# Substitutions in a minibinder against a Bacteroidales conserved domain protein

The target was a conserved domain protein from Bacteroidales.

Target sequence: MNRKEELIMCFPLNLKEDVQVVIDNLKIKDKDIHERSYSVKINDILLTIPERIYFSEPVSGNLTTIQKHILDCIFTRHDNGFIRQKHLHNLLFCTEYWVIPFSFRLLGEYVKDILIDIKIHLENNIENYLDFISENNVFYNRTRSQMISYWDCYYREECPNLKSYIGFHIFSDLETAYNKRINSPNGQLFT

Starting binder sequence: PPPPDRAWVIDFFRRYAERPEYQDEENAILVLESFRDLFPPEQLARLESLARAGDYAAILAALR

The predicted pose of the binder on its target:
């Protein structure tokens, strides 16, 4: 089975043709896609995203804006943290809901530039992030747990006060906004 | 690796008891709140009361 076609499952079905163009420009071997994946819901549709990829960035290509964003999303899963940060940075002002599964997954990163970029993306996309949390409560809780364990493992001595850790601030801000939305007089999350 | 779970929380508080220089009441509360989905609300409230008392042995006993 050709594993590169599994990347179509990382995006909503209406992007299938655009994803196909993107993956046709990539030199992917089966070993270059990690066996483990995570699943999230986007508008009630289950997406399956590999935990890591190992194939190289394309040398060149004539991609549309949406295809470039699809490429950037895929490369946020790369094993190399500099590649992840570069492609996340390209997504900072992208407001497509289907980007959130990729940006949100990176909240476990301790690299300052990655977390700074996620905070910017969140501020430009707050309603999308709250919508995502509403659809993906289990995934959200598990990502929060990952953020805590990374703080404890890599940051405890450098940043001994958890509330001062940028990852904790991001989750705290999201939870405050989410609780405010669900407790409003209207009780509406998505309108 | 899989997301941390109840065993991780137990290990966190064990390490806390072993390293008094890292103990911090606010961090203990924030960790418990961050894992709130693992606990009934009554148990969470009890664990937080124990953290405010600095009684990490009691927290470990309640978690095990």
């Amino acid at each position: 089975m050709n594993r590169k076609e599994e990347l179509i499952m990382c995006f909503p079905l209406n992007l299938k043709e655009d994803v196909q163009v993107v993956i046709d420009n990539l030199k992917i071997k089966d070993k270059d896609i990690h066996e483990r994946s995570y699943s999230v819901k986007i508008n009630d549709i289950l997406l399956t995203i590999p935990e890591r990829i190992y194939f190289s960035e394309p040398v060149s290509g004539n991609l549309t804006t949406i295809q470039k964003h699809i490429l950037d999303c895929i490369f946020t899963r790369h094993d190399n943290g500099f590649i992840r940060q570069k492609h996340l940075h390209n997504l900072l002002f992208c407001t497509e809901y289907w980007v959130i599964p990729f940006s949100f997954r990176l909240l476990g990163e301790y690299v300052k530039d990655i977390l700074i970029d996620i905070k910017i993306h969140l501020e430009n996309n707050i309603e999308n992030y709250l919508d995502f949390i509403s659809e993906n409560n289990v995934f959200y809780n598990r990502t929060r747990s990952q953020m805590i364990s990374y703080w404890d493992c890599y940051y405890r001595e450098e940043c001994p006060n958890l509330k001062s850790y940028i990852g904790f601030h991001i989750f705290s801000d999201l939870e405050t906004a989410y609780n405010k939305r669900i407790n409003s007089p209207n009780g509406q999350l998505f309108t | 690796p899989p997301p941390p779970d109840r065993a991780w929380v137990i290990d966190f508080f064990r390490r806390y008891a072993e390293r008094p220089e890292y103990q911090d009441e606010e961090n203990a509360i924030l960790v418990l709140e961050s894992f709130r989905d693992l606990f009934p609300p009554e148990q969470l409230a009890r664990l937080e009361s124990l953290a405010r008392a600095g009684d990490y042995a009691a927290i470990l006993a309640a978690l095990r």

Every structure and outcome here was predicted, and none came from a binding measurement.

## Step 1: S34E

S34E, in the binder's second helix, was predicted to be neutral. Ser34 had rested against the target's Arg144 and Ile148, with a backbone hydrogen bond to Arg144. The longer, negatively charged glutamate formed a salt bridge with that arginine and hydrogen bonds to target Ser145. Meanwhile, the binder's Trp8 and Phe35 lost contact with Ile148, which may have offset the gains. The starting design remained the running best.

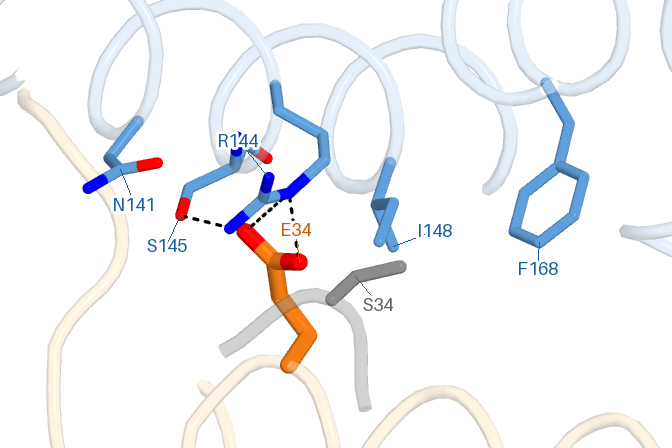
S34E near target Arg144, Ser145 and Ile148, with the old side chain gray, the new one orange and target residues blue. The close-ups each come from a single predicted structure, whose polar contacts are dashed; some don't hold up in repeat predictions, and the text doesn't count them.

## Step 2: D24N and S34E

Combining D24N with S34E had a positive predicted effect. Binder Glu34 made the same contacts as in step 1. In a binder loop, Asp24 had lacked a steady partner, whereas Asn24 hydrogen-bonded to target Asn161. Since S34E alone was neutral, D24N appeared to make the difference, perhaps because an amide can donate hydrogen bonds as well as accept them. Whether it needed Glu34 was not tested. Both substitutions were carried forward.

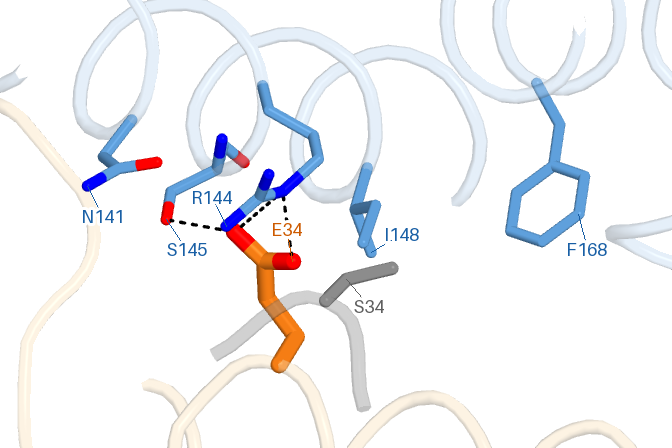
S34E beside the target's Asn141, Arg144, Ser145 and Ile148.

## Step 3: P4I, W8F and R36K

P4I, W8F and R36K together were expected to help. In the binder's N-terminal loop, Pro4 had touched target Ser145, Gln146 and Ser149; isoleucine kept the first two and reached Arg142 instead of the third. In the first helix, Trp8 had lain against target Ser149 and Asp152, and the smaller phenylalanine also met Ile148. Binder position 36 had no lasting contact before or after.

The binder's Pro2 also settled against target Ser149, Tyr150 and Cys153, while Pro1 left Tyr150. The N-terminal region may therefore have fitted better, although this step alone could not apportion the credit. The variant became the running best.

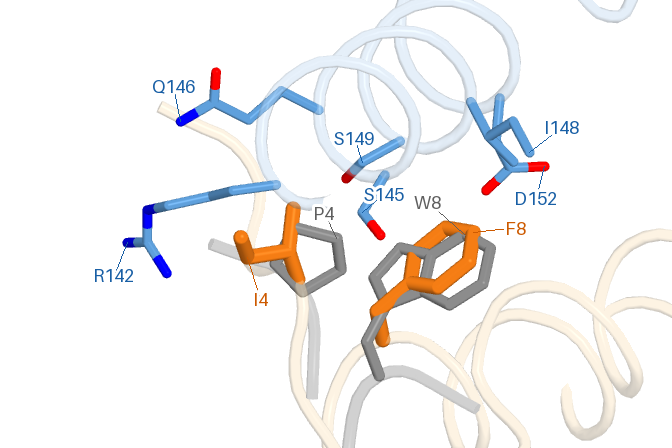
P4I and W8F with target Arg142, Ser145, Gln146, Ile148, Ser149 and Asp152.

## Step 4: I4H, N27S and E34R

The predicted effect of I4H, N27S and E34R was strongly negative. The binder could not be placed reliably, leaving only the old contacts to reason from. Its Asn27 had touched target Trp151 and hydrogen-bonded to the backbone of Pro160 and Leu162, which serine may be too short to reach. E34R put a positive charge where glutamate had paired with target Arg144, and I4H made a nonpolar contact residue more polar. Any of these could have contributed, and none was kept.

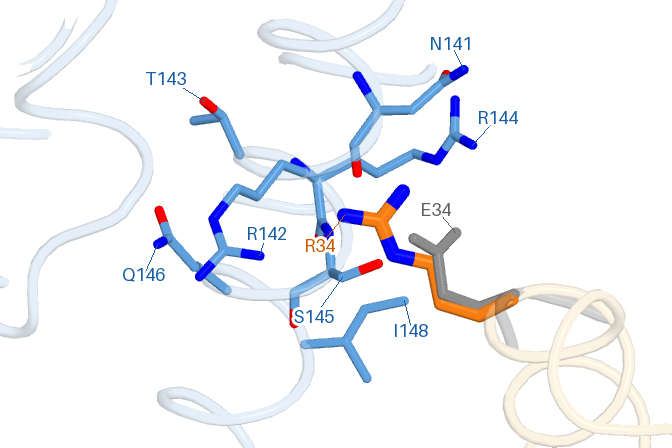
E34R, overlaid on the earlier design's pose, near target Arg144, Ser145 and Ile148.

## Step 5: P2M and E34T

P2M with E34T was predicted to be highly deleterious. Binder Met2 retained none of proline's contacts with target Ser149, Tyr150 and Cys153. Thr34 still touched target Arg144 and Ile148, but lacked the salt bridge and the hydrogen bonds to Ser145. The binder's Pro3 also lost a backbone hydrogen bond to Ser149, and Ile4 left Ser145 and Gln146. New contacts, including a hydrogen bond from binder Asp5 to Ser145, apparently did not compensate. The running best stood.

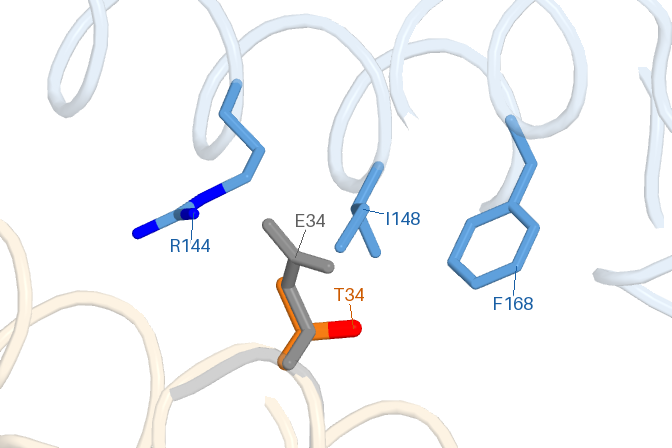
E34T near target Arg144, Ile148 and Phe168, with the old binder overlaid on the new pose.

## Step 6: F8I, E34D and F35Y

F8I, E34D and F35Y were expected to hurt badly, and no dependable pose emerged. Isoleucine removed the ring facing target Ile148, Ser149 and Asp152. Aspartate preserved the charge facing target Arg144 but shortened its reach, and tyrosine added a hydroxyl where binder Phe35 had met target Ser145. Their separate effects were unknown, and all three were dropped.

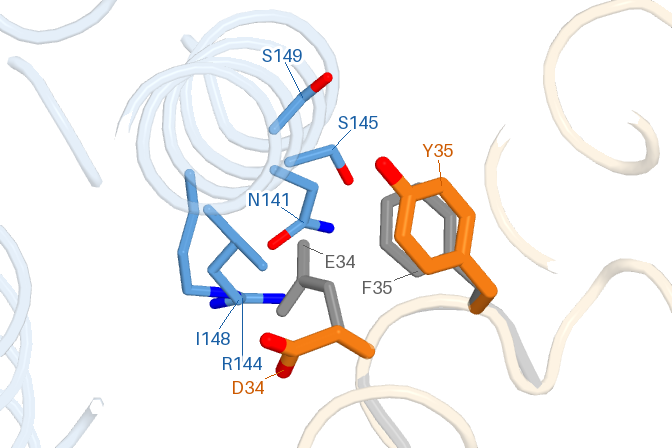
E34D and F35Y on the earlier design's pose, beside target Arg144, Ser145 and Ile148.

## Step 7: F8W, R15E and E34F

For F8W, R15E and E34F, the predicted effect was again very negative. The placement was uncertain, but two former salt bridges offered a likely explanation. Binder Arg15 had paired with target Asp152, which a glutamate would tend to repel, and Phe34 had no charge to offer target Arg144. The larger ring at binder position 8 may have added to the cost. The variant was set aside.

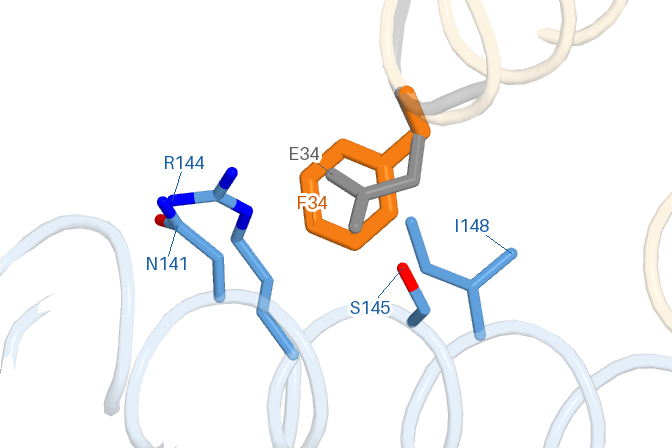
E34F on the earlier design's pose, with target Asn141, Arg144, Ser145 and Ile148.

## Step 8: F8E and Y22F

F8E and Y22F were predicted to be severely deleterious, with no trustworthy bound arrangement. F8E replaced an aromatic surface with a negative charge near target Asp152. Y22F removed the hydroxyl from a binder loop residue that had hydrogen-bonded to target Glu157. Either could have mattered, and neither was retained.

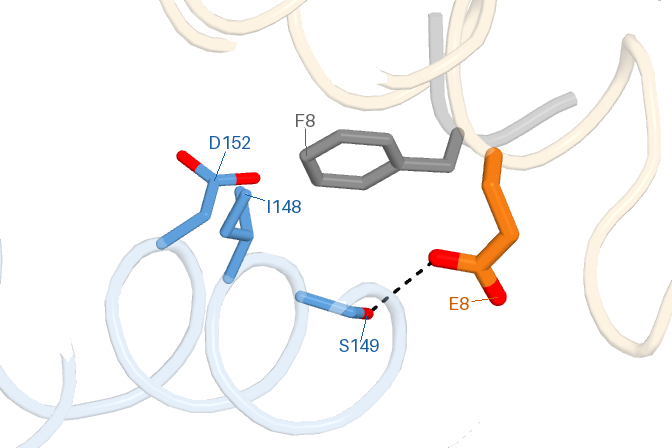
F8E beside the target's Ile148, Ser149 and Asp152.

## Step 9: F8S

On its own, F8S was expected to hurt greatly. Phenylalanine had covered target Ile148, Ser149 and Asp152, whereas the small, polar serine found no steady partner. Binder Pro3 lost its backbone hydrogen bond to Ser149, although Arg15 gained contact with target Arg156. This suggested that the ring both filled space at the interface and supported the neighbouring loop. Phe8 stayed.

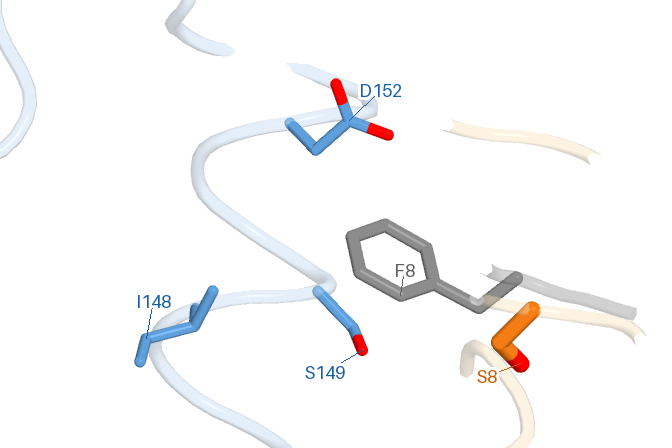
F8S with target Ile148, Ser149 and Asp152.

## Step 10: F8W

Restoring the original tryptophan through F8W had a large negative predicted effect. Of phenylalanine's three target partners, Trp8 kept only Asp152. Binder Pro2 came away from target Ser149, Tyr150 and Cys153, while Pro1 touched Tyr150 and Ile4 touched Ser149. Tryptophan was probably too bulky for this arrangement of the loop, which supported a role for W8F in the gain at step 3. The running best was unchanged.

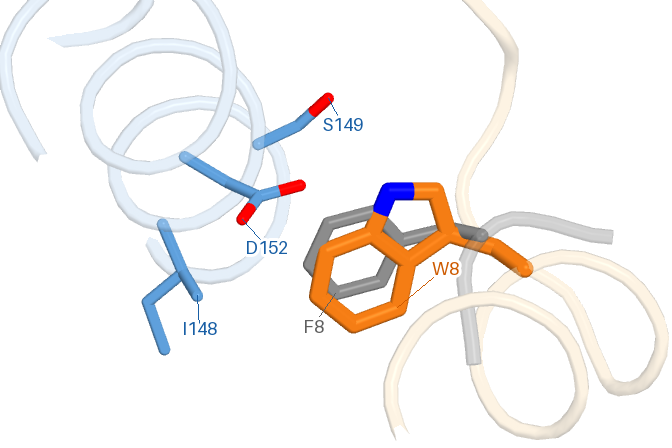
F8W facing target Ile148, Ser149 and Asp152.

## Step 11: P3S, I4Y and F12N

P3S, I4Y and F12N were predicted to be strongly deleterious, and the binder's position could not be resolved. Serine may have loosened the backbone that bonded to target Ser149, and tyrosine may have crowded target Arg142, Ser145 and Gln146. Asparagine removed a first-helix ring that had rested on target Asp152. These possibilities could not be separated, and the set was discarded.

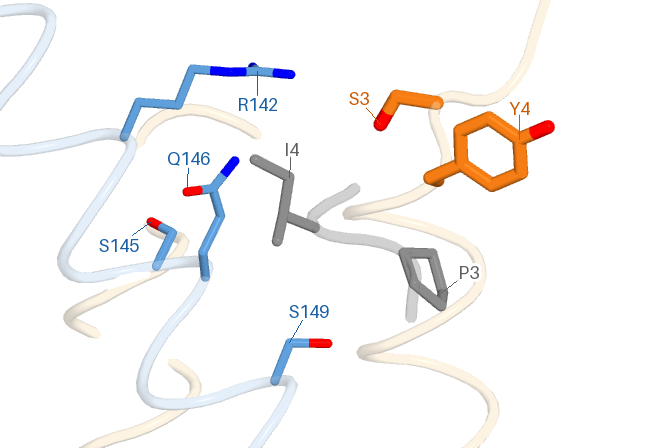
I4Y and P3S on the earlier design's pose, near target Arg142, Ser145, Gln146 and Ser149.

## Step 12: Y22E

Y22E was predicted to be beneficial. Binder Tyr22 had hydrogen-bonded to target Glu157, whereas Glu22 only grazed target Arg156. Binder Leu30 also lost contact with target Lys163. These contacts did not explain the gain. Possibly the negative charge eased repulsion between Arg156 and the binder's nearby Arg15 and Arg19. Y22E joined the running best.

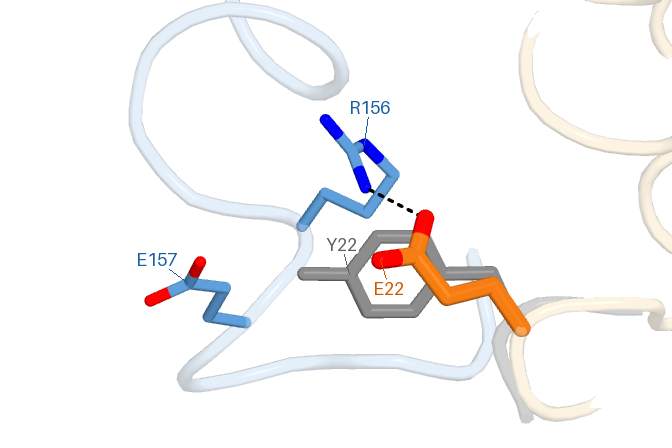
Y22E near the target's Arg156 and Glu157.

## Step 13: I4V and E26R

Together, I4V and E26R were expected to hurt severely, and they yielded no reliable pose. Glu26, in the binder's second helix, had formed a salt bridge with target Lys163, so arginine plausibly turned attraction into repulsion. Valine also offered less surface to target Arg142, Ser145 and Gln146, so the charge reversal could not take sole blame. Neither was kept.

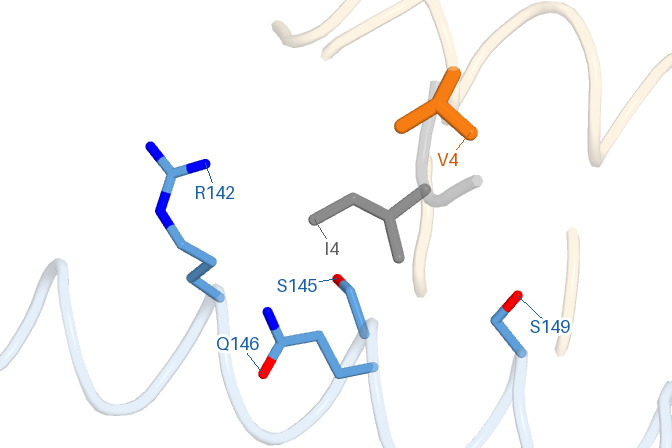
I4V on the earlier design's pose, beside target Arg142, Ser145 and Gln146.

## Step 14: E33D, E48Q and S49A

E33D, E48Q and S49A were predicted to be about neutral. Binder position 33 lay in the second helix and positions 48 and 49 in the third. None engaged the target steadily before or after, which was consistent with the outcome. They were not carried forward.

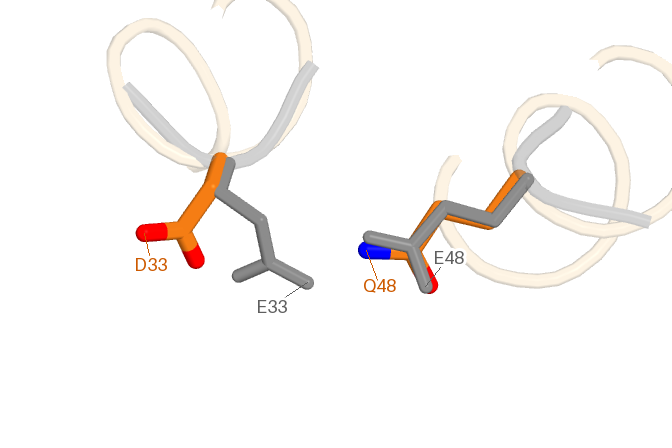
E33D and E48Q, with no target residue close enough to be drawn.

## Step 15: F12Y, E26L and F35I

The predicted effect of F12Y, E26L and F35I was sharply negative, and the bound position was uncertain. Leucine could not preserve the salt bridge to target Lys163. The other substitutions altered the rings that had met target Asp152 and Ser145, adding a hydroxyl to one and replacing the other with a branched chain. No single cause was isolated, and the running best remained.

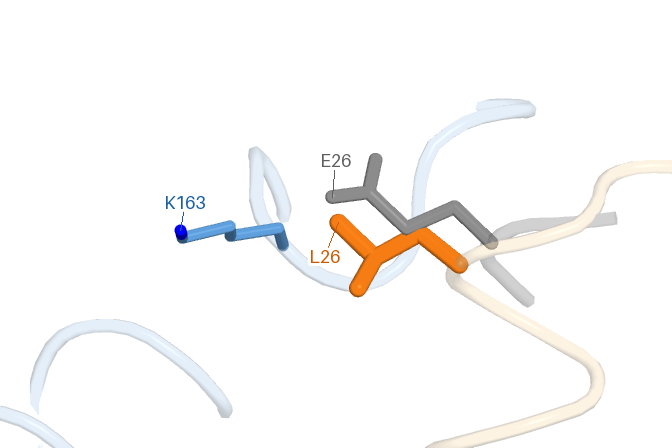
E26L on the earlier design's pose, next to target Lys163.

## The resulting design

The overall best came from step 12 and carried P4I, W8F, Y22E, D24N, S34E and R36K. Their combined predicted effect relative to the start was strongly positive, and the interface was modelled with confidence.

Final binder sequence: PPPIDRAFVIDFFRRYAERPEEQNEENAILVLEEFKDLFPPEQLARLESLARAGDYAAILAALR

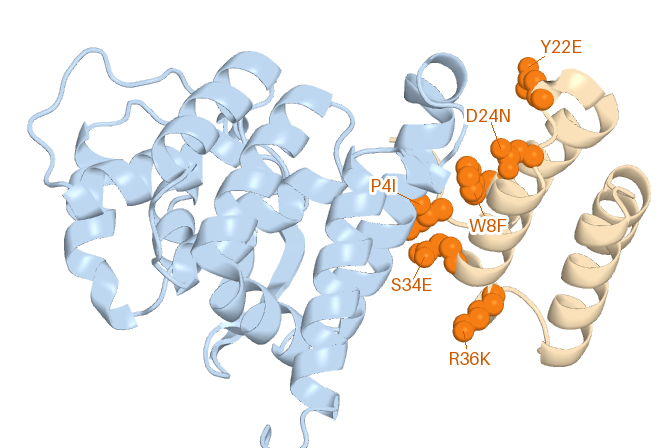
The whole final complex, with the target pale blue, the binder pale orange and side chains that differ from the start as orange spheres.

## What this target wanted from a binder

The predictions favored nonpolar binder side chains along the target helix from Arg142 to Cys153: Pro2, Ile4, Phe8, Phe12 and Phe35. The evidence was clearest at position 8, where phenylalanine far outperformed both small serine and bulky tryptophan. The other four were changed only in combinations.

Around this patch, the favored designs paired binder Arg15 with target Asp152, Glu26 with target Lys163, and Glu34 with target Arg144, although S34E alone was neutral. The binder amides Asn24 and Asn27 hydrogen-bonded to the target's Pro160 to Leu162 segment, while binder Leu30 covered target Leu162 and Phe168. Near target Arg156, glutamate was preferred to tyrosine at binder position 22.

The predictions argued against replacing Phe8, and against combinations that disturbed the N-terminal loop's contacts or that reversed, removed or shortened the binder's salt-bridging side chains.